A histidine on a β-strand of O-acetyl-ADP-ribose deacetylase (Regulator of RNase III), from Actinomycetes, sits in the thick of this binding site. The starting design, a 70-residue minibinder, surrounds it with a tyrosine, a leucine and a phenylalanine, and pairs two strands of its own with strands of the target.

Target sequence: MPAGLAVATTAGRLATRSVIHTVGPVHSATDDRSHVLASCYRESLRVADELAAATVAFPAISTGIYRWPMRDAARIAIGTVRATPSQVQEVRFVLFDATAYAVFDEILAGGLEADG

Starting binder: LSENAKIALSKAKVIAEVLGEEDLVPVAAYGEEESEEMEEILRLSEEYFSSPEPPEYSEEDVKVLRIRLN

Backbone model:
């Protein structure tokens, strides 16, 4: 499955009906792959619409070992989910460490709240 | 399954356990190194999610930010 695509599976015995799976790009300072990272969020929201999901919960795609700088990843993530037409009511970003949380929180506070 | 695939599945599992509602969908995110493994991951994911084995992350590890779209 190429980077930037998303698909759904059933969730087995989890409380949710489905899980969406997406492949993020590895960061490159010389080859701007930001559109591929944005596609992960856009395609996941498209799949979520097909599933009639009300809420989608994302990790910080392409960070960590895939080397996307956290601030840029947050900018792309937040910007893309706000710009994508969707029936999804709420997006949640689920961060697994305090540094990632603080960066996403800062970017969210820094101006994207004006999208009203 | 590779270690990275298991980490991604484990994160999705804990998201579902901590935040789970019928109309919430967690996202499991992989990288390009897992691109060729994806058919195997997708095939085995339901069994992984049905396993009684607890996820590697606890509720206290999960930090959530919310964006209302509509």
């Amino acid at each position: 499955m190429p980077a930037g695509l998303a698909v759904a599976t059933t969730a087995g015995r989890l409380a949710t009906r489905s899980v969406i799976h997406t492949v993020g790009p590895v960061h490159s300072a010389t080859d701007d792959r930001s559109h591929v990272l944005a596609s992960c969020y856009r395609e996941s929201l498209r799949v979520a619409d097909e599933l009639a999901a009300a809420t989608v919960a994302f990790p910080a795609i392409s960070t960590g070992i895939y080397r996307w700088p956290m601030r840029d990843a947050a900018r792309i993530a937040i910007g893309t989910v706000r710009a994508t037409p969707s029936q999804v009511q709420e997006v949640r970003f689920v961060l697994f460490d305090a540094t990632a949380y603080a960066v996403f929180d800062e970017i969210l506070a820094g101006g994207l709240e004006a999208d009203g | 399954l590779s270690e990275n695939a298991k980490i991604a599945l484990s994160k999705a599992k804990v998201i579902a356990e901590v935040l789970g509602e019928e109309d919430l969908v967690p996202v499991a995110a992989y990288g390009e190194e897992e691109s060729e493994e994806m058919e195997e991951i997708l095939r085995l994911s339901e069994e992984y999610f049905s396993s009684p084995e607890p996820p590697e992350y606890s509720e206290e590890d999960v930090k959530v930010l919310r964006i209302r779209l509509n």

All structures and binding outcomes here come from computer prediction, not from experiments. Each design adds mutations to the working design, the best so far, and replaces it only if predicted to bind better.

## Design 1: Both strands and a helix

Swap in Y30M+E32L+E46N+I67M and the predicted result is a weaker binder. On the binder's first strand, Met30 loses the tyrosine's hydrogen bond and packing with target His21. In the second helix, Leu32 gives up a salt bridge to target Arg33. Binder Met67 reaches further, to target Val81 and Arg82, but that apparently cannot offset the losses.

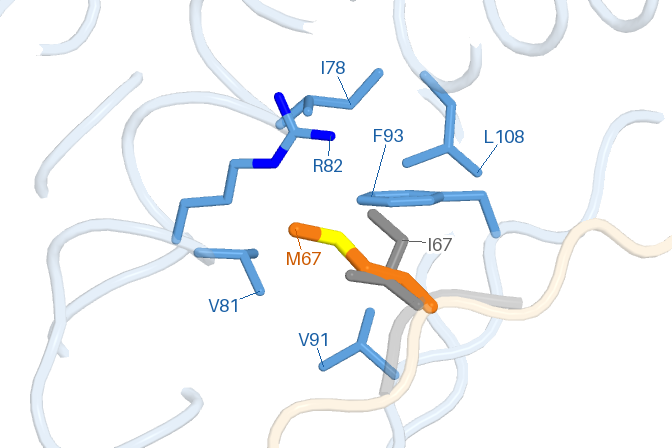
I67M among target Ile78, Val81, Arg82 and Phe93, with the old side chain gray, the new one orange and target residues blue. Only one of the repeated predictions is pictured each time, with dashes for its possible hydrogen bonds; some don't hold up in repeat predictions, and the text doesn't count them.

## Design 2: A serine and an arginine

Next is S45A+R66N. Predicted verdict: a roughly equivalent binder, so the working design stays. Binder Ala45 drops a hydrogen bond to target Thr9. On the second strand, Asn66 trades a salt bridge with target Glu90 for a hydrogen bond to target Arg92, removing a close pairing of positive charges. These effects may cancel, or may each be small.

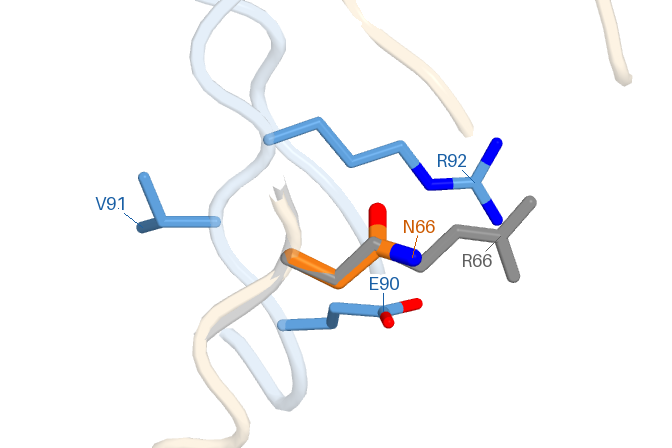
R66N beside target Glu90 and Arg92.

## Design 3: Next to the histidine

The Y30F+M38L variant is predicted to bind more weakly than the working design. Binder Leu38 touches target Met1 and Val23, just as methionine does. Binder Phe30 still rests against target His21 but has no hydroxyl to hydrogen-bond with it. That bond is the likelier cause, though neither mutation is tested alone.

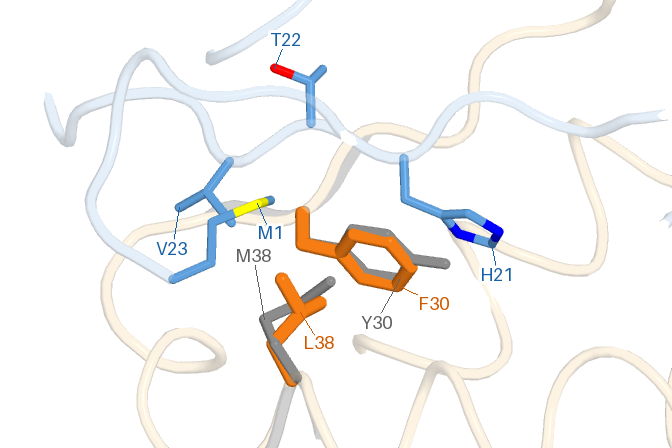
Y30F+M38L near target Met1, His21 and Val23.

## Design 4: Positions 24 and 35

Swap in L24V+S35L and predicted binding weakens. At the start of the binder's first strand, the shorter Val24 keeps target Thr55 but no longer reaches Arg92, and the preceding loop loses its hold on target Arg17. Binder Leu35 exchanges serine's hydrogen bonds to target Met1 for nonpolar contact with Pro2 and Val23, possibly a poor trade.

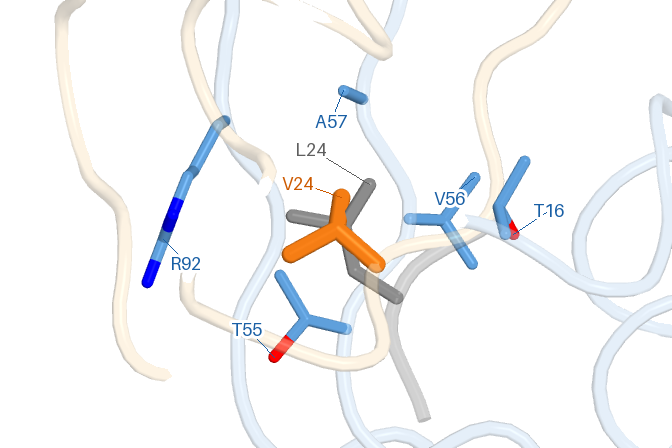
L24V near target Thr16, Thr55 and Arg92.

## Design 5: Around the second strand

Next is L9N+G31P+V64W+L65K. Predicted verdict: an improved binder, which becomes the working design. Binder Trp64 spreads its broad ring over target Val94 as well as Arg92. Binder Lys65 lies along target Tyr101 and Leu108 and forms a salt bridge with Asp105, suiting a patch that mixes nonpolar surface with negative charge.

Binder Pro31 rests against target Tyr66, while Asn9 makes no lasting contact. The second strand offers the most plausible explanation, but all four mutations go forward together.

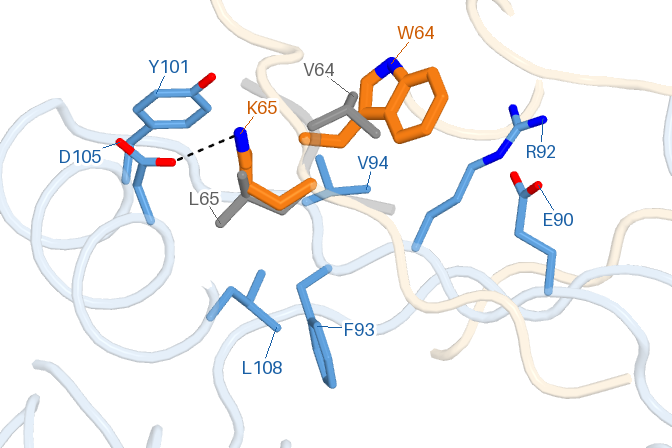
V64W+L65K with target Arg92, Val94, Tyr101, Asp105 and Leu108.

## Design 6: Leucines and aromatics

The L24K+F49L+Y57W+D61L variant is predicted to be much weaker than the working design. Binder Lys24 puts a positive charge near target Arg92, which probably repels it. In the second helix, Leu49 loses phenylalanine's contact with target His21 and its backbone hydrogen bond to Arg13. The two loop mutations change little around target Phe96.

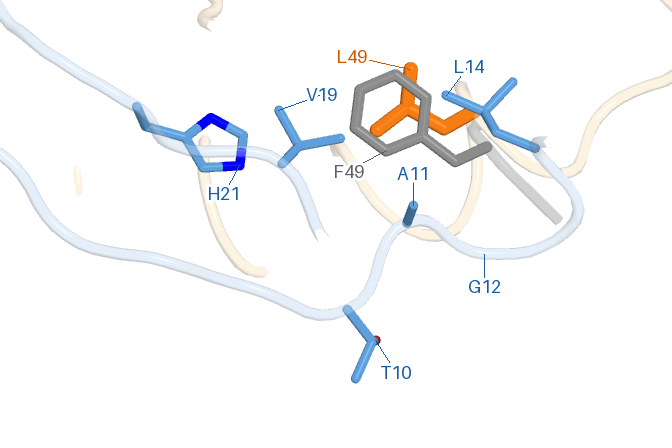
F49L near target Ala11, Leu14, Val19 and His21.

## Design 7: Four hydrophobic positions

Swap in V27H+F49V+W64M+I67H and the binder is expected to be far weaker. Binder His27 gains a hydrogen bond to target Ser44, but brings a polar ring among Ile20, Phe58 and Pro59. Nonpolar contact shrinks elsewhere: binder Val49 keeps only target Leu14, Met64 loses target Val94, and His67 loses target Ile78 and Phe93.

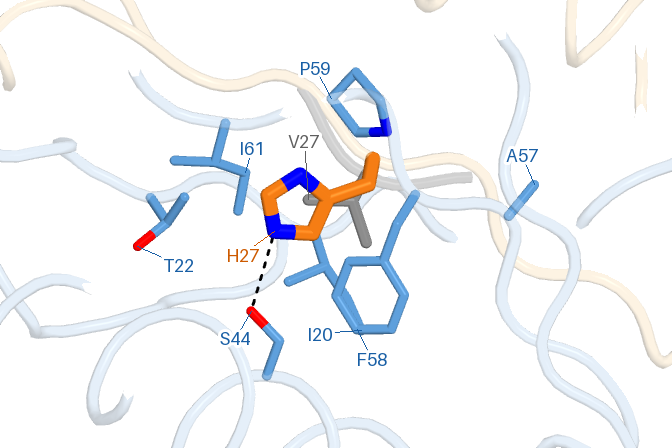
V27H among target Ile20, Ser44, Phe58 and Pro59.

## Design 8: An amide and a hydroxyl

Next is L24N+F49Y. Predicted verdict: a severely impaired binder. Binder Asn24 adds a hydrogen bond to target Thr55. Binder Tyr49 keeps the ring's side-chain contacts but loses the backbone bond to target Arg13. These modest shifts do not explain so large a drop, though placing polar groups against nonpolar surface may contribute.

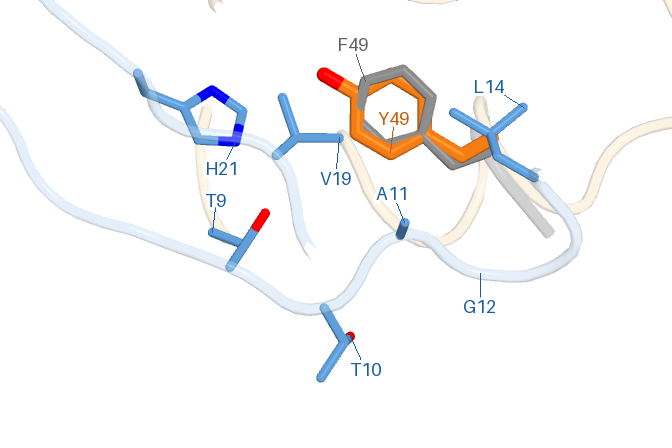
F49Y near target Ala11, Leu14, Val19 and His21.

## Design 9: One position in each helix

The N4D+E46M variant is predicted to bind more strongly and becomes the working design. In the binder's first helix, Asn4 only grazes target Ile65, whereas the negatively charged Asp4 forms a salt bridge with target Arg67. Binder Pro31 also shifts from target Tyr66 to Arg67. Binder Met46 keeps contact with target Thr9 while shedding glutamate's hydrogen bonds to Thr10. The new charge pair is an attractive explanation, but methionine may share the credit.

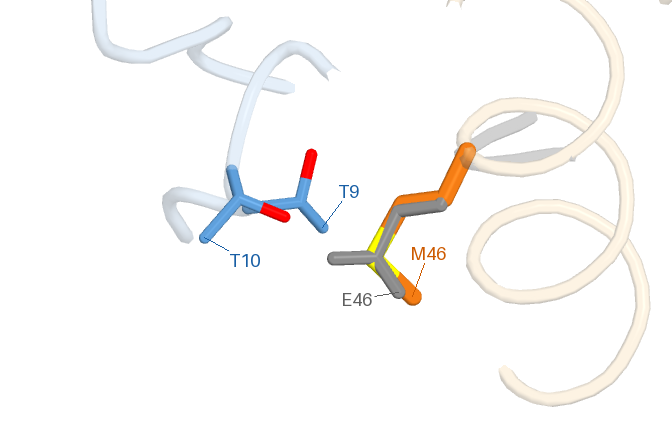
E46M beside target Thr9 and Thr10.

## Design 10: Three glutamates and the tail

Swap in E21Q+E22G+E32D+N70P and predicted binding falls sharply. Binder Gly22 largely lets go of target Arg17, and the shorter Asp32 no longer reaches target Pro25 or Val26. At the binder's tail, Pro70, which has no backbone NH to donate, loses asparagine's hydrogen bonds to target Ser86, Val88 and Gln89. Binder Gln21 stays peripheral.

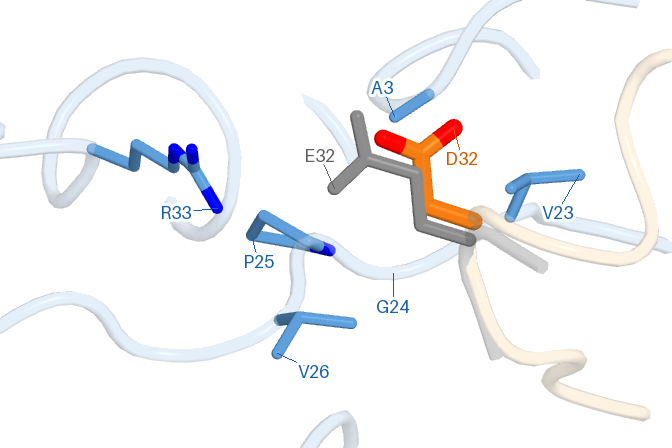
E32D near target Ala3, Gly24, Pro25 and Val26.

## Design 11: Adding bulk

Next is D23A+V27I+M46F+K65H. Predicted verdict: an impaired binder. Binder Ala23 and Ile27 preserve their backbone pairing, and Phe46 moves from target Thr9 to Thr10 and Gly12. Binder His65 gains hydrogen bonds to the target's helix but loses the salt bridge with Asp105, suggesting that a full positive charge serves better there.

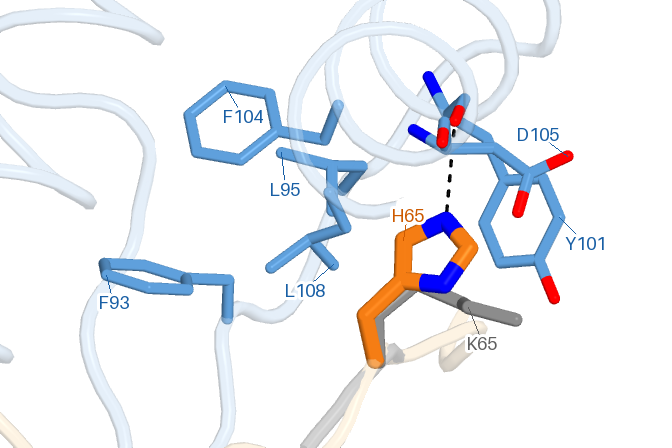
K65H beside target Tyr101, Phe104, Asp105 and Leu108.

## Design 12: Along the first strand

The E21S+L24H+A28R+Y57F variant is predicted to be far weaker than the working design. Binder His24 touches more of the target than leucine does, adding Ala57 and Arg92, while Ser21, Arg28 and Phe57 behave much like their predecessors. The binder's loop loses packing against target Arg17 and Ala54, but the contacts leave the size of the drop unexplained.

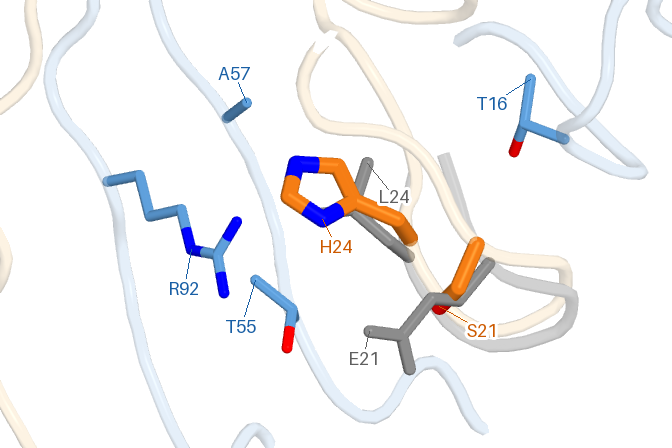
E21S+L24H near target Thr16, Thr55, Ala57 and Arg92.

## Design 13: Within the second helix

Swap in S35D+F49V and the model gives a much weaker binder. Binder Asp35 loses serine's hydrogen bonds to target Met1. Binder Val49 loses target Val19 and the backbone bond to Arg13, a bond missing with leucine and tyrosine too. Phenylalanine's particular shape may be what seats this helix.

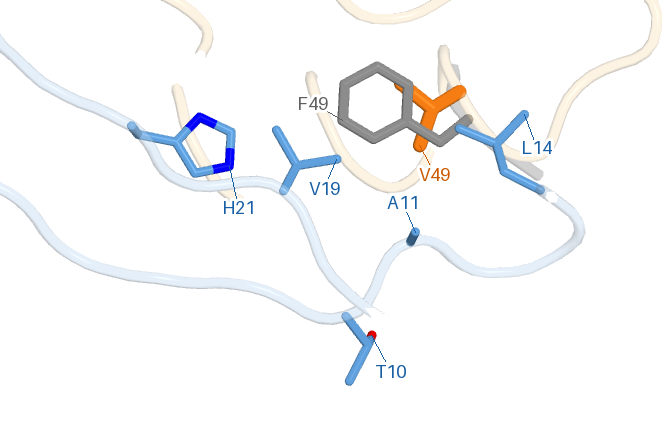
F49V near target Leu14, Val19 and His21.

## Design 14: Strand ends

Next is L24K+A29S+R68Q+L69R. Predicted verdict: a greatly impaired binder. Binder Lys24 again sits close to target Arg92, and Gln68 forfeits a salt bridge with target Glu90. Binder Arg69 finds new hydrogen bonds to the target backbone but abandons leucine's packing with Val81 and Val91, probably a costly exchange. Binder Ser29 keeps its contact with target Ile61.

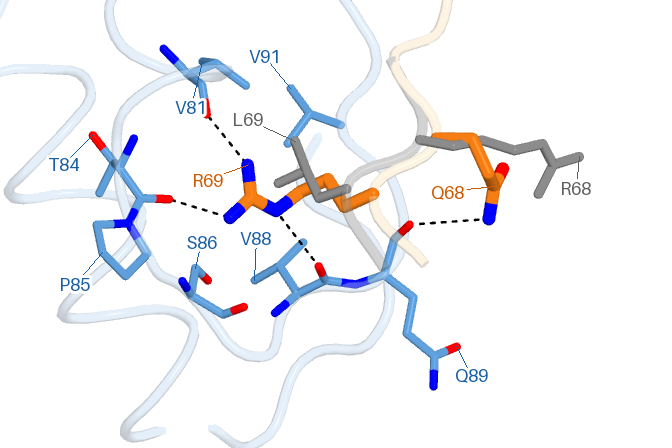
R68Q+L69R near target Val81, Thr84, Val88, Gln89 and Val91.

## Design 15: Moving a ring

The W64R+L69F variant is predicted to bind far more weakly than the working design. Where binder Trp64 lies against target Arg92, Arg64 confronts it with a like charge. Binder Phe69 touches more target residues than leucine does, including Leu45, yet loses the backbone bond to Gln89. The larger ring may be displacing the tail.

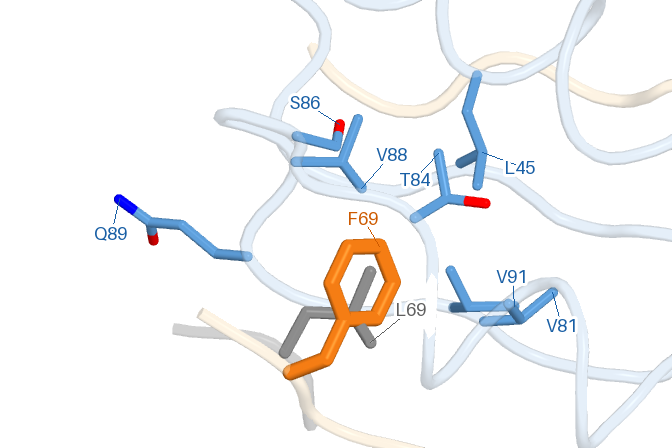
L69F among target Leu45, Val81, Val88 and Val91.

## Design 16: Loop, strand and tail

Swap in G20V+Y30F+R68L+L69D and predicted binding drops steeply. Binder Phe30 again lacks the hydrogen bond to target His21, and Leu68 cannot pair with target Glu90. Binder Asp69 withdraws from target Val81, Val88 and Val91, a nonpolar cluster ill suited to a carboxylate. Binder Val20, like the glycine it replaces, only brushes the target.

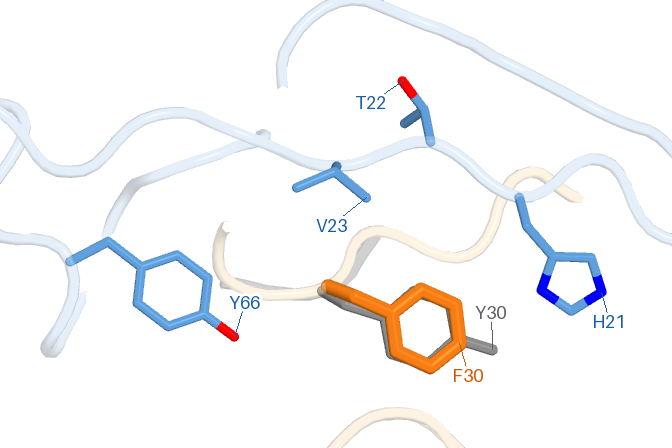
Y30F beside target His21, Thr22 and Val23.

## Design 17: Two alanines and two acids

Next is A16K+D23N+A29G+E33R. Predicted verdict: a much poorer binder. Binder Lys16 shifts from target Leu14 to Thr16, and Gly29 lacks the methyl group that touches target Ile61. Binder Asn23 keeps its backbone pairing, although neighboring Glu22 loses target Arg17. Binder Arg33 finds no stable partner. The small alanines may matter for a close fit.

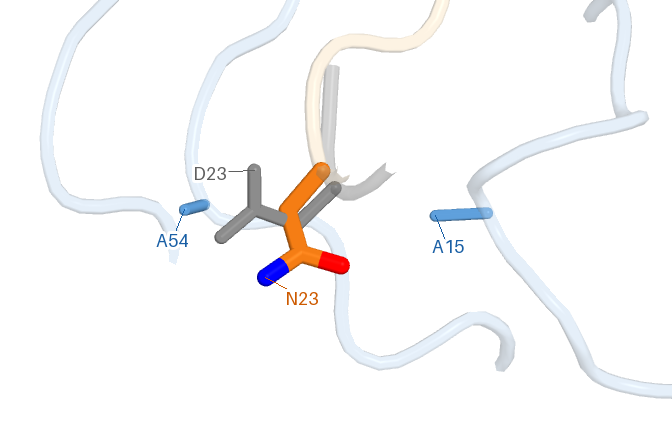
D23N near target Ala15 and Ala54.

## Design 18: By the target's N-terminus

The E33F+S35W variant is predicted to be much weaker than the working design. Both rings find contacts, binder Phe33 with target Val23 and Trp35 with target Met1 and Pro2. However, serine's hydrogen bonds to target Met1 disappear, as does the backbone bond from binder Glu32 to target Gly24. The added bulk seems to disturb the helix's position.

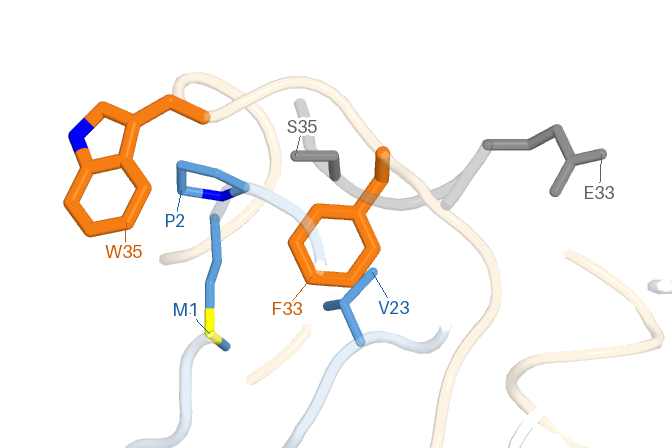
E33F+S35W near target Met1, Pro2 and Val23, with the old binder laid onto the new pose.

## Design 19: Acids on the first strand

Swap in L24E+P26D and the binder is predicted to be far weaker. Binder Glu24 gains a salt bridge with target Arg92, and Asp26 hydrogen-bonds to target Thr16. Between them, however, binder Val25 loses target Val19 and Leu51. Lost nonpolar packing and the cost of pulling charges out of water may outweigh the new bonds.

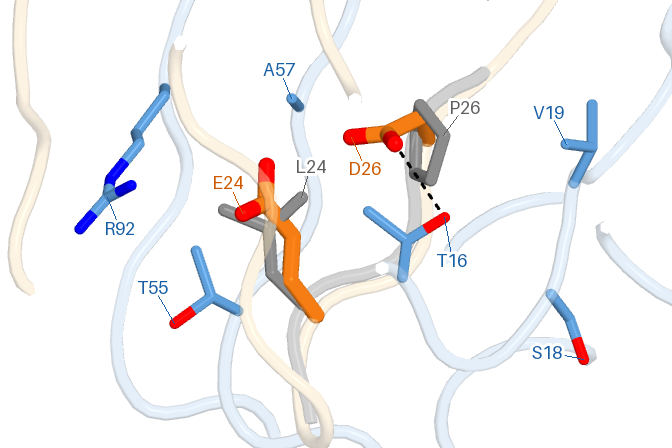
L24E+P26D near target Thr16, Ser18, Val19 and Arg92.

## What this target wants

The best design overall is design 9, which carries N4D+L9N+G31P+E46M+V64W+L65K. It is predicted to bind far better than the start, with a confidently modelled interface.

Its sequence: LSEDAKIANSKAKVIAEVLGEEDLVPVAAYPEEESEEMEEILRLSMEYFSSPEPPEYSEEDVKWKRIRLN

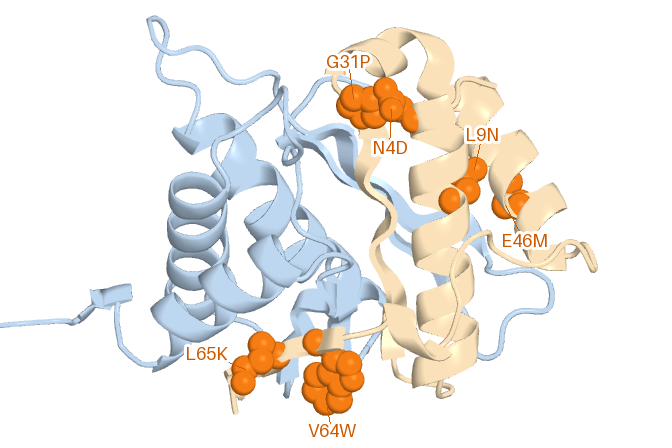
The whole final complex, with the target pale blue, the binder pale orange and side chains that differ from the start as orange spheres.

The predictions favor backbone pairing along both binder strands, backed by well-fitted nonpolar side chains. On the binder, that means Leu24, Val25 and Val27 on the first strand, Phe49 against target Leu14 and Val19, Trp64 over target Arg92 and Val94, Ile67 against target Ile78 and Phe93, and Leu69 among the target's valines.

They also favor specific polar partners: binder Tyr30 for target His21, Ser35 for target Met1, Asp4 for target Arg67, Lys65 for target Asp105 and Arg68 for target Glu90. Binder positions 45 and 66 appear more tolerant.

Because the mutations come in groups, each preference is an inference. Still, the predictions argue against positive charge at binder positions 24 and 64, charge or extra bulk at 35 and 69, and the tested replacements for Phe49. Above all, they disfavor giving up snug packing or backbone pairing just to add contacts.